# Fitting an antibody Fv to a cytochrome c domain

How does an antibody grip a surface that is greasy in one place and charged in the next? This site on a cytochrome c domain-containing protein from Bacteroidota mixes hydrophobic helical side chains with acidic and basic neighbours. A binder must cover the former while repaying the latter for any water it displaces.

Target sequence: MFFGFNSAPPKVPDARQVKKSADAVRAGTKIYLDKCQICHDAQDIDMRKKSYTQMMPMLASMVDMEKLSKKEIDQVAAYVYSVSKK

Starting Fv: VH: EVQLVESGGGLVQPGGSLRLSCAASGFTFSNYDMHWVRQAPGKGLEWVASIDPDDGDTSYADSVKGRFTISADTSKNTAYLQMNSLRAEDTAVYYCARAFPLSPDGEFLLYWGQGTLVTVSS VL: DIQMTQSPSSLSASVGDRVTITCRASQSIGDDLAWYQQKPGKAPKLLIYSASSLYSGVPSRFSGSRSGTDFTLTISSLQPEDFATYYCQQARNGRVTFGQGTKVEIK

Nothing is measured in a lab: the structures are predicted, and each effect is judged by how a computer model rates the interface. Numbering runs sequentially along each chain, not by an antibody scheme. Binder residues carry VH or VL, and all others belong to the target. The starting Fv is the first running best.

## Round 1: VH T28Y, VH P101V, VL Y49Q

VH Thr28 hydrogen-bonds to the Asp41 backbone and touches Asp44. VH Pro101, in CDR-H3, rests against Arg48 and makes a backbone hydrogen bond to Tyr79, while framework VL Tyr49 covers Thr29 and Leu33.

The variant scores far below the running best and cannot be placed reliably. Losing proline's rigidity or tyrosine's broad face could be responsible.

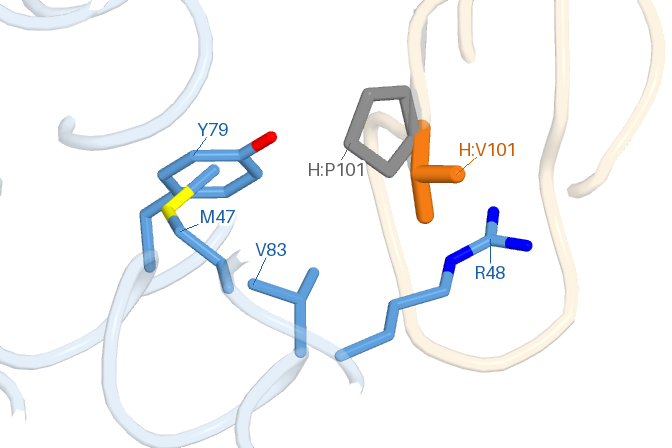
VH P101V, overlaid on the earlier pose near target Arg48 and Tyr79, with the old side chain gray, the new one orange and the target blue. Here and below, any dashes link polar atoms that lie close in one sampled model; the text goes by what most predictions agree on, which may be fewer bonds.

## Round 2: VH D52T, G106M, L110R

VH Asp52, in CDR-H2, pairs with Lys49 but lies near the like-charged Asp46. In CDR-H3, VH Gly106 grazes Arg48 and VH Leu110 touches Leu33.

Predicted binding is much weaker, and the pose is uncertain. Setting arginine's charge against hydrophobic Leu33 is one plausible cost.

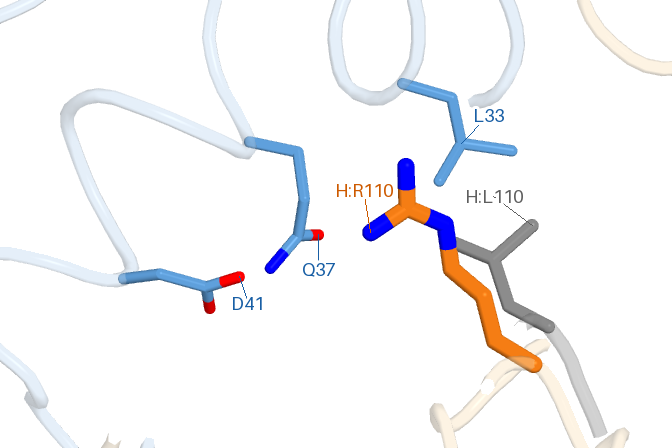
VH L110R with target Leu33, Gln37 and Asp41.

## Round 3: VH D33G, VH L102F, VL Y49D

VH Asp33, in CDR-H1, forms a salt bridge with Arg48. VH Leu102 brushes Thr29 and Val83, and VL Tyr49 covers Thr29 and Leu33.

The predicted effect is strongly negative, again without a trustworthy pose. Glycine cannot keep the salt bridge, and both replacements of VL Tyr49 remove a ring from beside Leu33, though neither is tested alone.

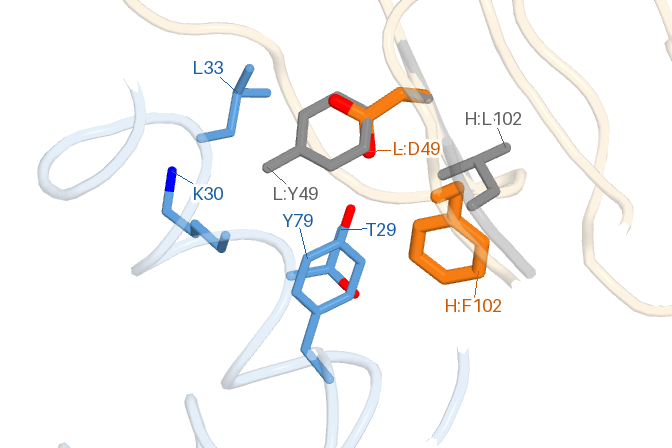
VL Y49D and VH L102F, overlaid on the earlier pose near target Thr29, Leu33 and Tyr79.

## Round 4: VH S30I, VH Y111F, VL D31E

VH Ser30 hydrogen-bonds to Asp44, VH Tyr111 skims Gln37, and VL Asp31 pairs with Arg26.

This combination scores below the running best. VL Glu31 keeps the salt bridge, VH Phe111 meets Gln37, and VH Phe108 settles against Leu33. VH Ile30, however, only grazes Asp44 and Asp46, so the lost hydrogen bond may outweigh the added packing.

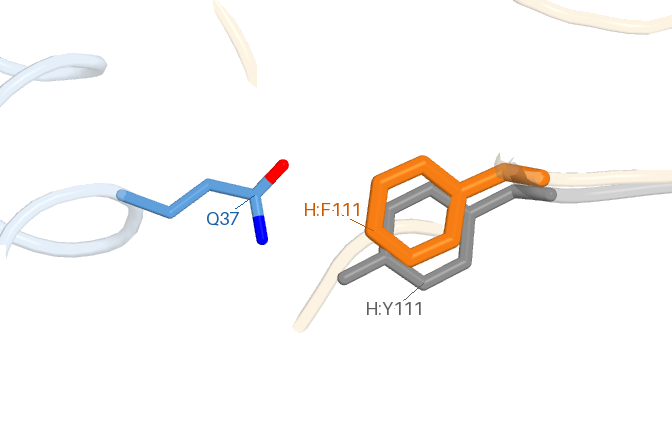
VH Y111F beside target Gln37.

## Round 5: VH T28I, Y32H, P104R

VH Thr28 and VH Tyr32 both hydrogen-bond to Asp41, the former also touching Asp44. VH Pro104, in CDR-H3, makes glancing contact with Arg48, Ser82 and Val83.

Predicted binding is stronger, and this becomes the running best. VH Ile28 stays against Asp44, while VH His32 has no lasting contact. VH Arg104 hydrogen-bonds to the backbones of Tyr81 and Ser84 and lies along Ser82, Val83 and Lys86; VH Pro101 also reaches Val83. Arginine suits the free carbonyls at a helix end, which probably offsets the nearby positive Lys86, though all three mutations share the credit.

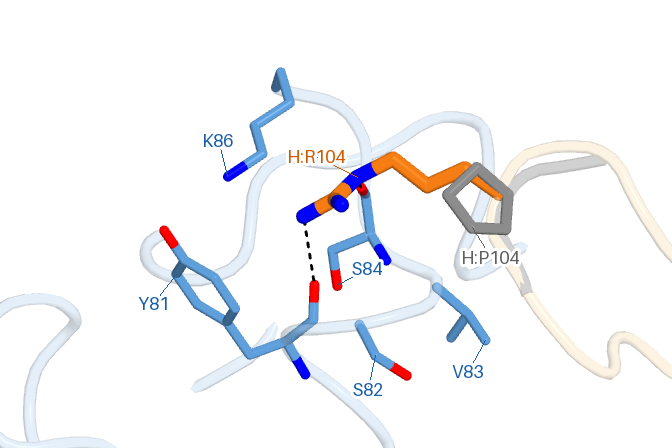
VH P104R among target Tyr81, Ser82, Val83, Ser84 and Lys86.

## Round 6: VH D105E

VH Asp105, in CDR-H3, makes only marginal contact with Arg48.

The predicted effect is positive, so the mutation is carried forward. VH Glu105 is just as marginal, and the contacts leave the gain unexplained.

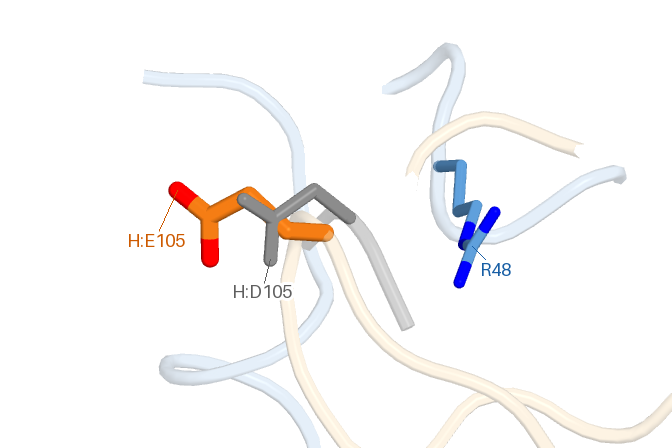
VH D105E near target Arg48.

## Round 7: VH I28T, N31F, F100L

VH Ile28 touches Asp44. VH Asn31 hydrogen-bonds to the Gln43 backbone and meets Ile45 and Asp46, while VH Phe100 nestles among Tyr32, Leu33 and Tyr79.

The trio scores far below the running best. VH Thr28 gains hydrogen bonds to Asp44, but VH Phe31 lays a nonpolar ring along Asp44, Ile45 and Asp46, and VH Leu100 misses Tyr79. VL Leu54 also loses a backbone hydrogen bond to Lys30. Covered acids and a less well filled hydrophobic patch are both suspects.

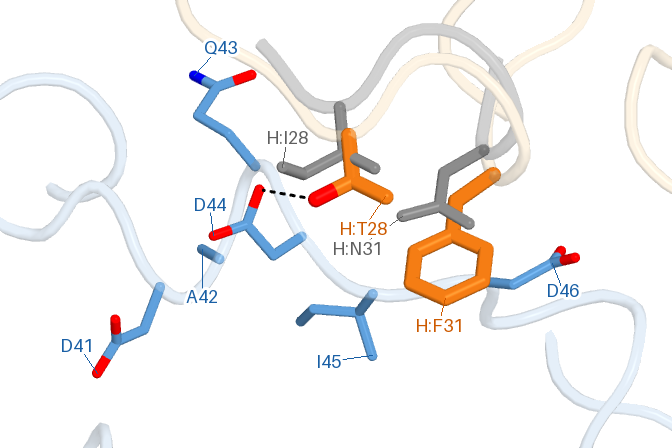
VH N31F and I28T along target Asp41 to Asp46.

## Round 8: VL A91E

VL Ala91, in CDR-L3, has no persistent target contact.

Predicted binding weakens. VL Glu91 makes no steady contact either, so the interface offers no explanation; the larger, charged side chain might disturb neighbouring loops.

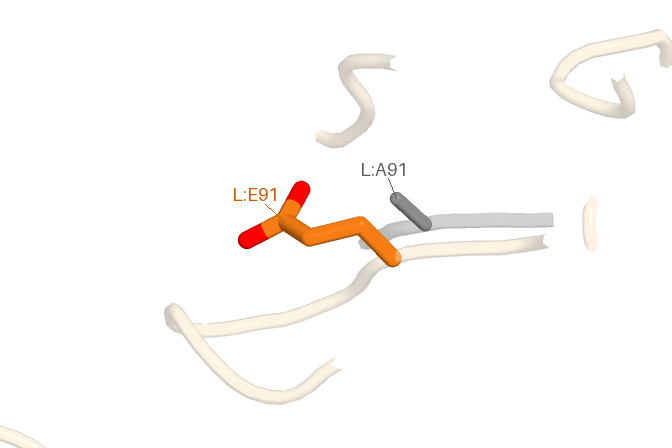
VL A91E, with no target residue close enough to draw.

## Round 9: VH D52Y, A99G, F108M

VH Asp52 still sits between attractive Lys49 and repulsive Asp46. In CDR-H3, VH Ala99 has no regular target contact and VH Phe108 brushes Leu33.

The variant scores above the running best and replaces it. VH Tyr52 hydrogen-bonds to Asp46 and lies against Arg48 and Lys49, VH Met108 fits against Leu33, and VH Gly99 stays clear of the target. VH Asp57 gains a salt bridge to Arg48 as VH Asp54 loses one to Lys49. Turning repulsion into a hydrogen bond probably helps, although the mutations are not separated.

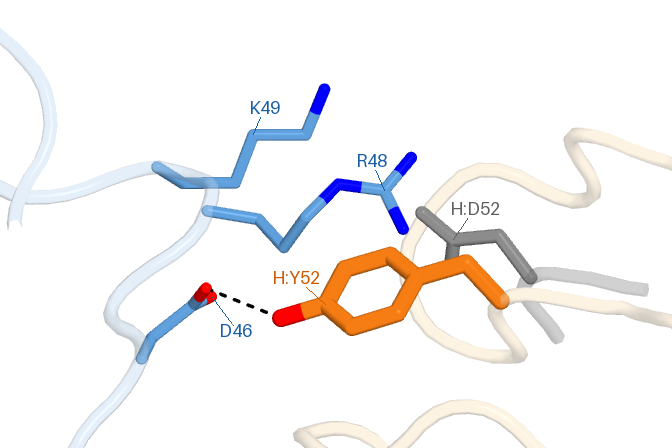
VH D52Y with target Asp46, Arg48 and Lys49.

## Round 10: VL S56N

VL Ser56, in CDR-L2, hydrogen-bonds to Lys30 and Asp34.

The predicted effect is neutral, and serine stays. VL Asn56 only skims Asp34, and VL Ser53 loses its hydrogen bond to Arg26. These bonds may be worth little more than bonds to water.

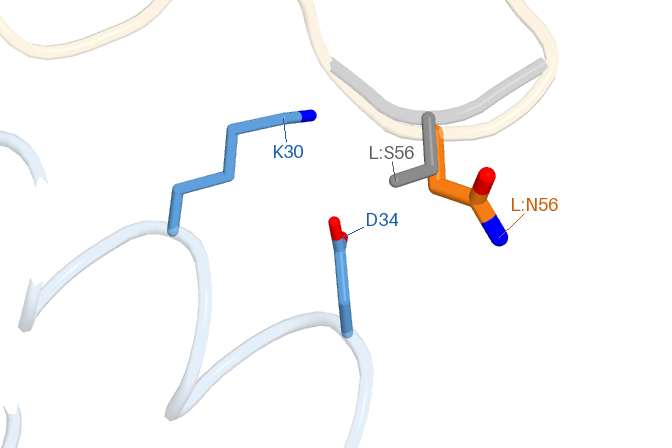
VL S56N near target Lys30 and Asp34.

## Round 11: VL G30S

VL Gly30, in CDR-L1, makes no steady contact with the target.

The variant scores about level with the running best and is not kept. VL Ser30 also stays clear, consistent with a position outside the interface.

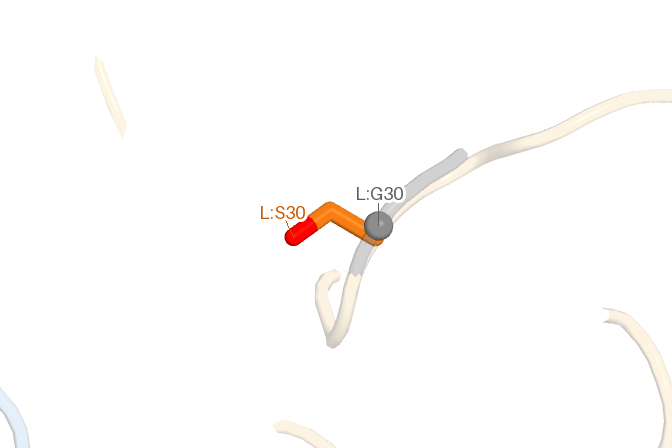
VL G30S, too far from the target for any of its residues to appear.

## Round 12: VH N31F, Y52D, R104V

VH Asn31 now hydrogen-bonds to Asp44 and touches Ile45 and Asp46. VH Tyr52 engages Asp46, Arg48 and Lys49, and VH Arg104 holds the Tyr81 and Ser84 backbones.

Predicted binding is far weaker. VH Phe31 again covers the acidic loop, adding a backbone hydrogen bond to Arg48. VH Asp52 pairs with Arg48 and Lys49, but VH Asp57 loses its bridge, and VH Val104 makes only a backbone bond to Ser82. The new salt bridges apparently cannot replace the lost packing and hydrogen bonds.

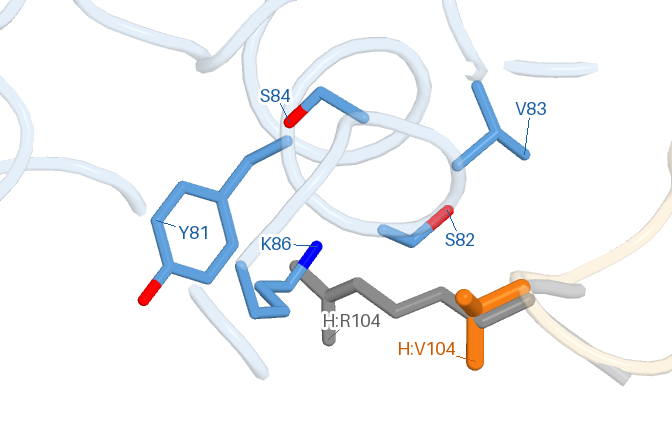
VH R104V beside target Tyr81, Ser82, Val83, Ser84 and Lys86.

## Round 13: VH P101E

VH Pro101 touches Val83 and makes its backbone hydrogen bond to Tyr79.

Here the predicted effect is negative. VH Glu101 keeps both contacts and pairs with Arg48, which VH Asp57 releases. Despite a few added contacts elsewhere, one salt bridge merely replaces another, and the loop probably misses proline's stiffness, as it may with valine in round 1.

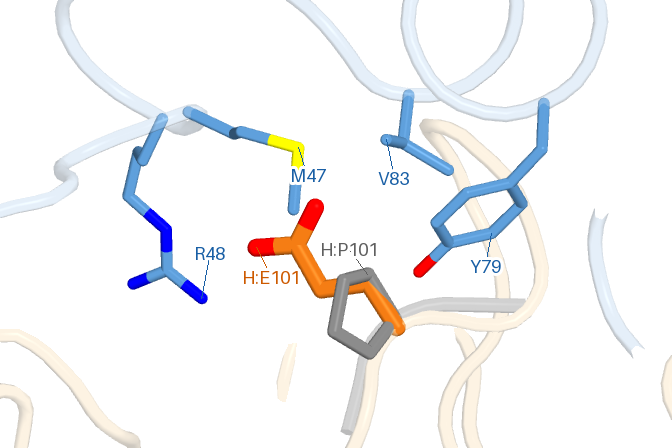
VH P101E with target Met47, Arg48, Tyr79 and Val83.

## Round 14: VH D54H, S103W, R104S

VH Asp54 lies near the like-charged Asp46, VH Ser103 grazes Ser82 and Val83, and VH Arg104 grips the helix end.

This set scores far below the running best. VH His54 makes only faint contacts, VH Trp103 reaches Ala22 and Val25, and VH Ser104 merely brushes Ser82. The VH Asp57 bridge to Arg48 also disappears. As in round 12, losing arginine's reach is a likely contributor.

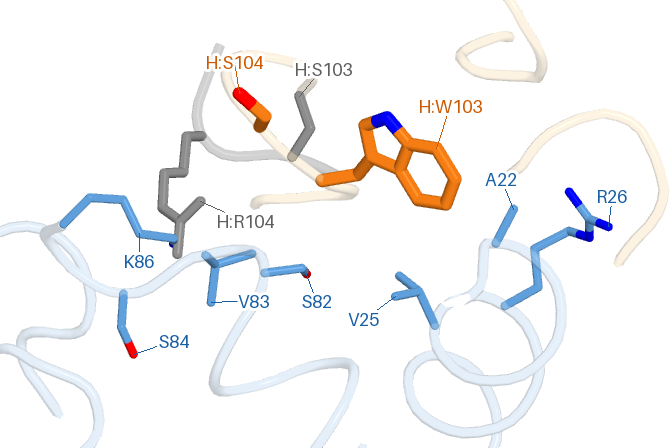
VH R104S and S103W with target Ala22, Val25, Ser82 and Val83.

## Round 15: VH F27A, D33H, F100Y

VH Phe27 currently has no stable target contact, VH Asp33 pairs with Arg48, and VH Phe100 sits among Tyr32, Leu33 and Tyr79.

Predicted binding is weaker. VH Ala27 touches Asp41, but VH His33 scarcely reaches Arg48. VH Tyr100 keeps Leu33 and hydrogen-bonds to Gln37, leaving Tyr32 and Tyr79. Losing either the salt bridge or the aromatic contacts could account for the drop.

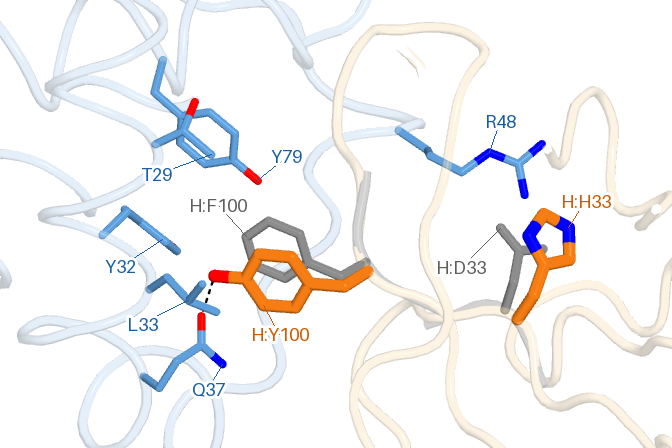
VH F100Y and D33H with target Tyr32, Leu33, Gln37, Arg48 and Tyr79.

## The final design

The round 9 design is the overall best. It carries VH T28I, Y32H, D52Y, A99G, P104R, D105E and F108M, and scores far above the start, with a confidently predicted interface.

Final Fv: VH: EVQLVESGGGLVQPGGSLRLSCAASGFIFSNHDMHWVRQAPGKGLEWVASIYPDDGDTSYADSVKGRFTISADTSKNTAYLQMNSLRAEDTAVYYCARGFPLSREGEMLLYWGQGTLVTVSS VL: DIQMTQSPSSLSASVGDRVTITCRASQSIGDDLAWYQQKPGKAPKLLIYSASSLYSGVPSRFSGSRSGTDFTLTISSLQPEDFATYYCQQARNGRVTFGQGTKVEIK

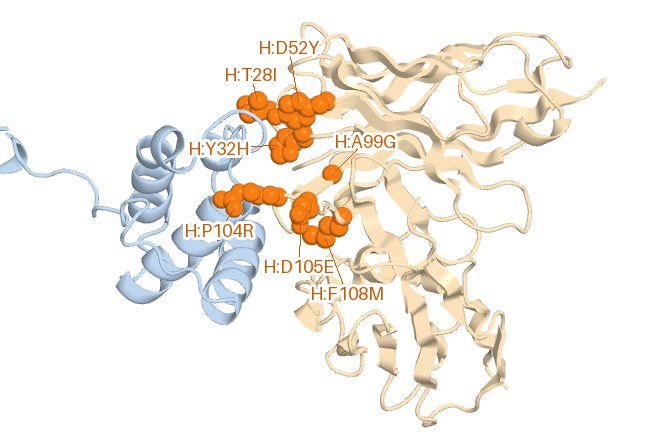
The final complex, with the target pale blue, the binder pale orange and mutated side chains as orange spheres.

## What the target wants

The predictions favor hydrophobic cover around Leu33, supplied by VH Phe100, VH Met108, VH Leu110 and VL Tyr49. The Asp44 to Lys49 loop suits polar partners: VH Asn31, VH Tyr52, and the acids VH Asp33, VH Asp55 and VH Asp57. The helix end suits a long hydrogen-bond donor, VH Arg104, with rigid VH Pro101 against Val83. VL Asp31 pairs with Arg26 at the edge.

They disfavor charge against Leu33, phenylalanine at VH 31, short side chains at VH 104 and loss of the acid at VH 33, although these lessons come from combined mutations. Tested alone, glutamate is unfavorable at VH 101 and VL 91 but preferred to aspartate at VH 105.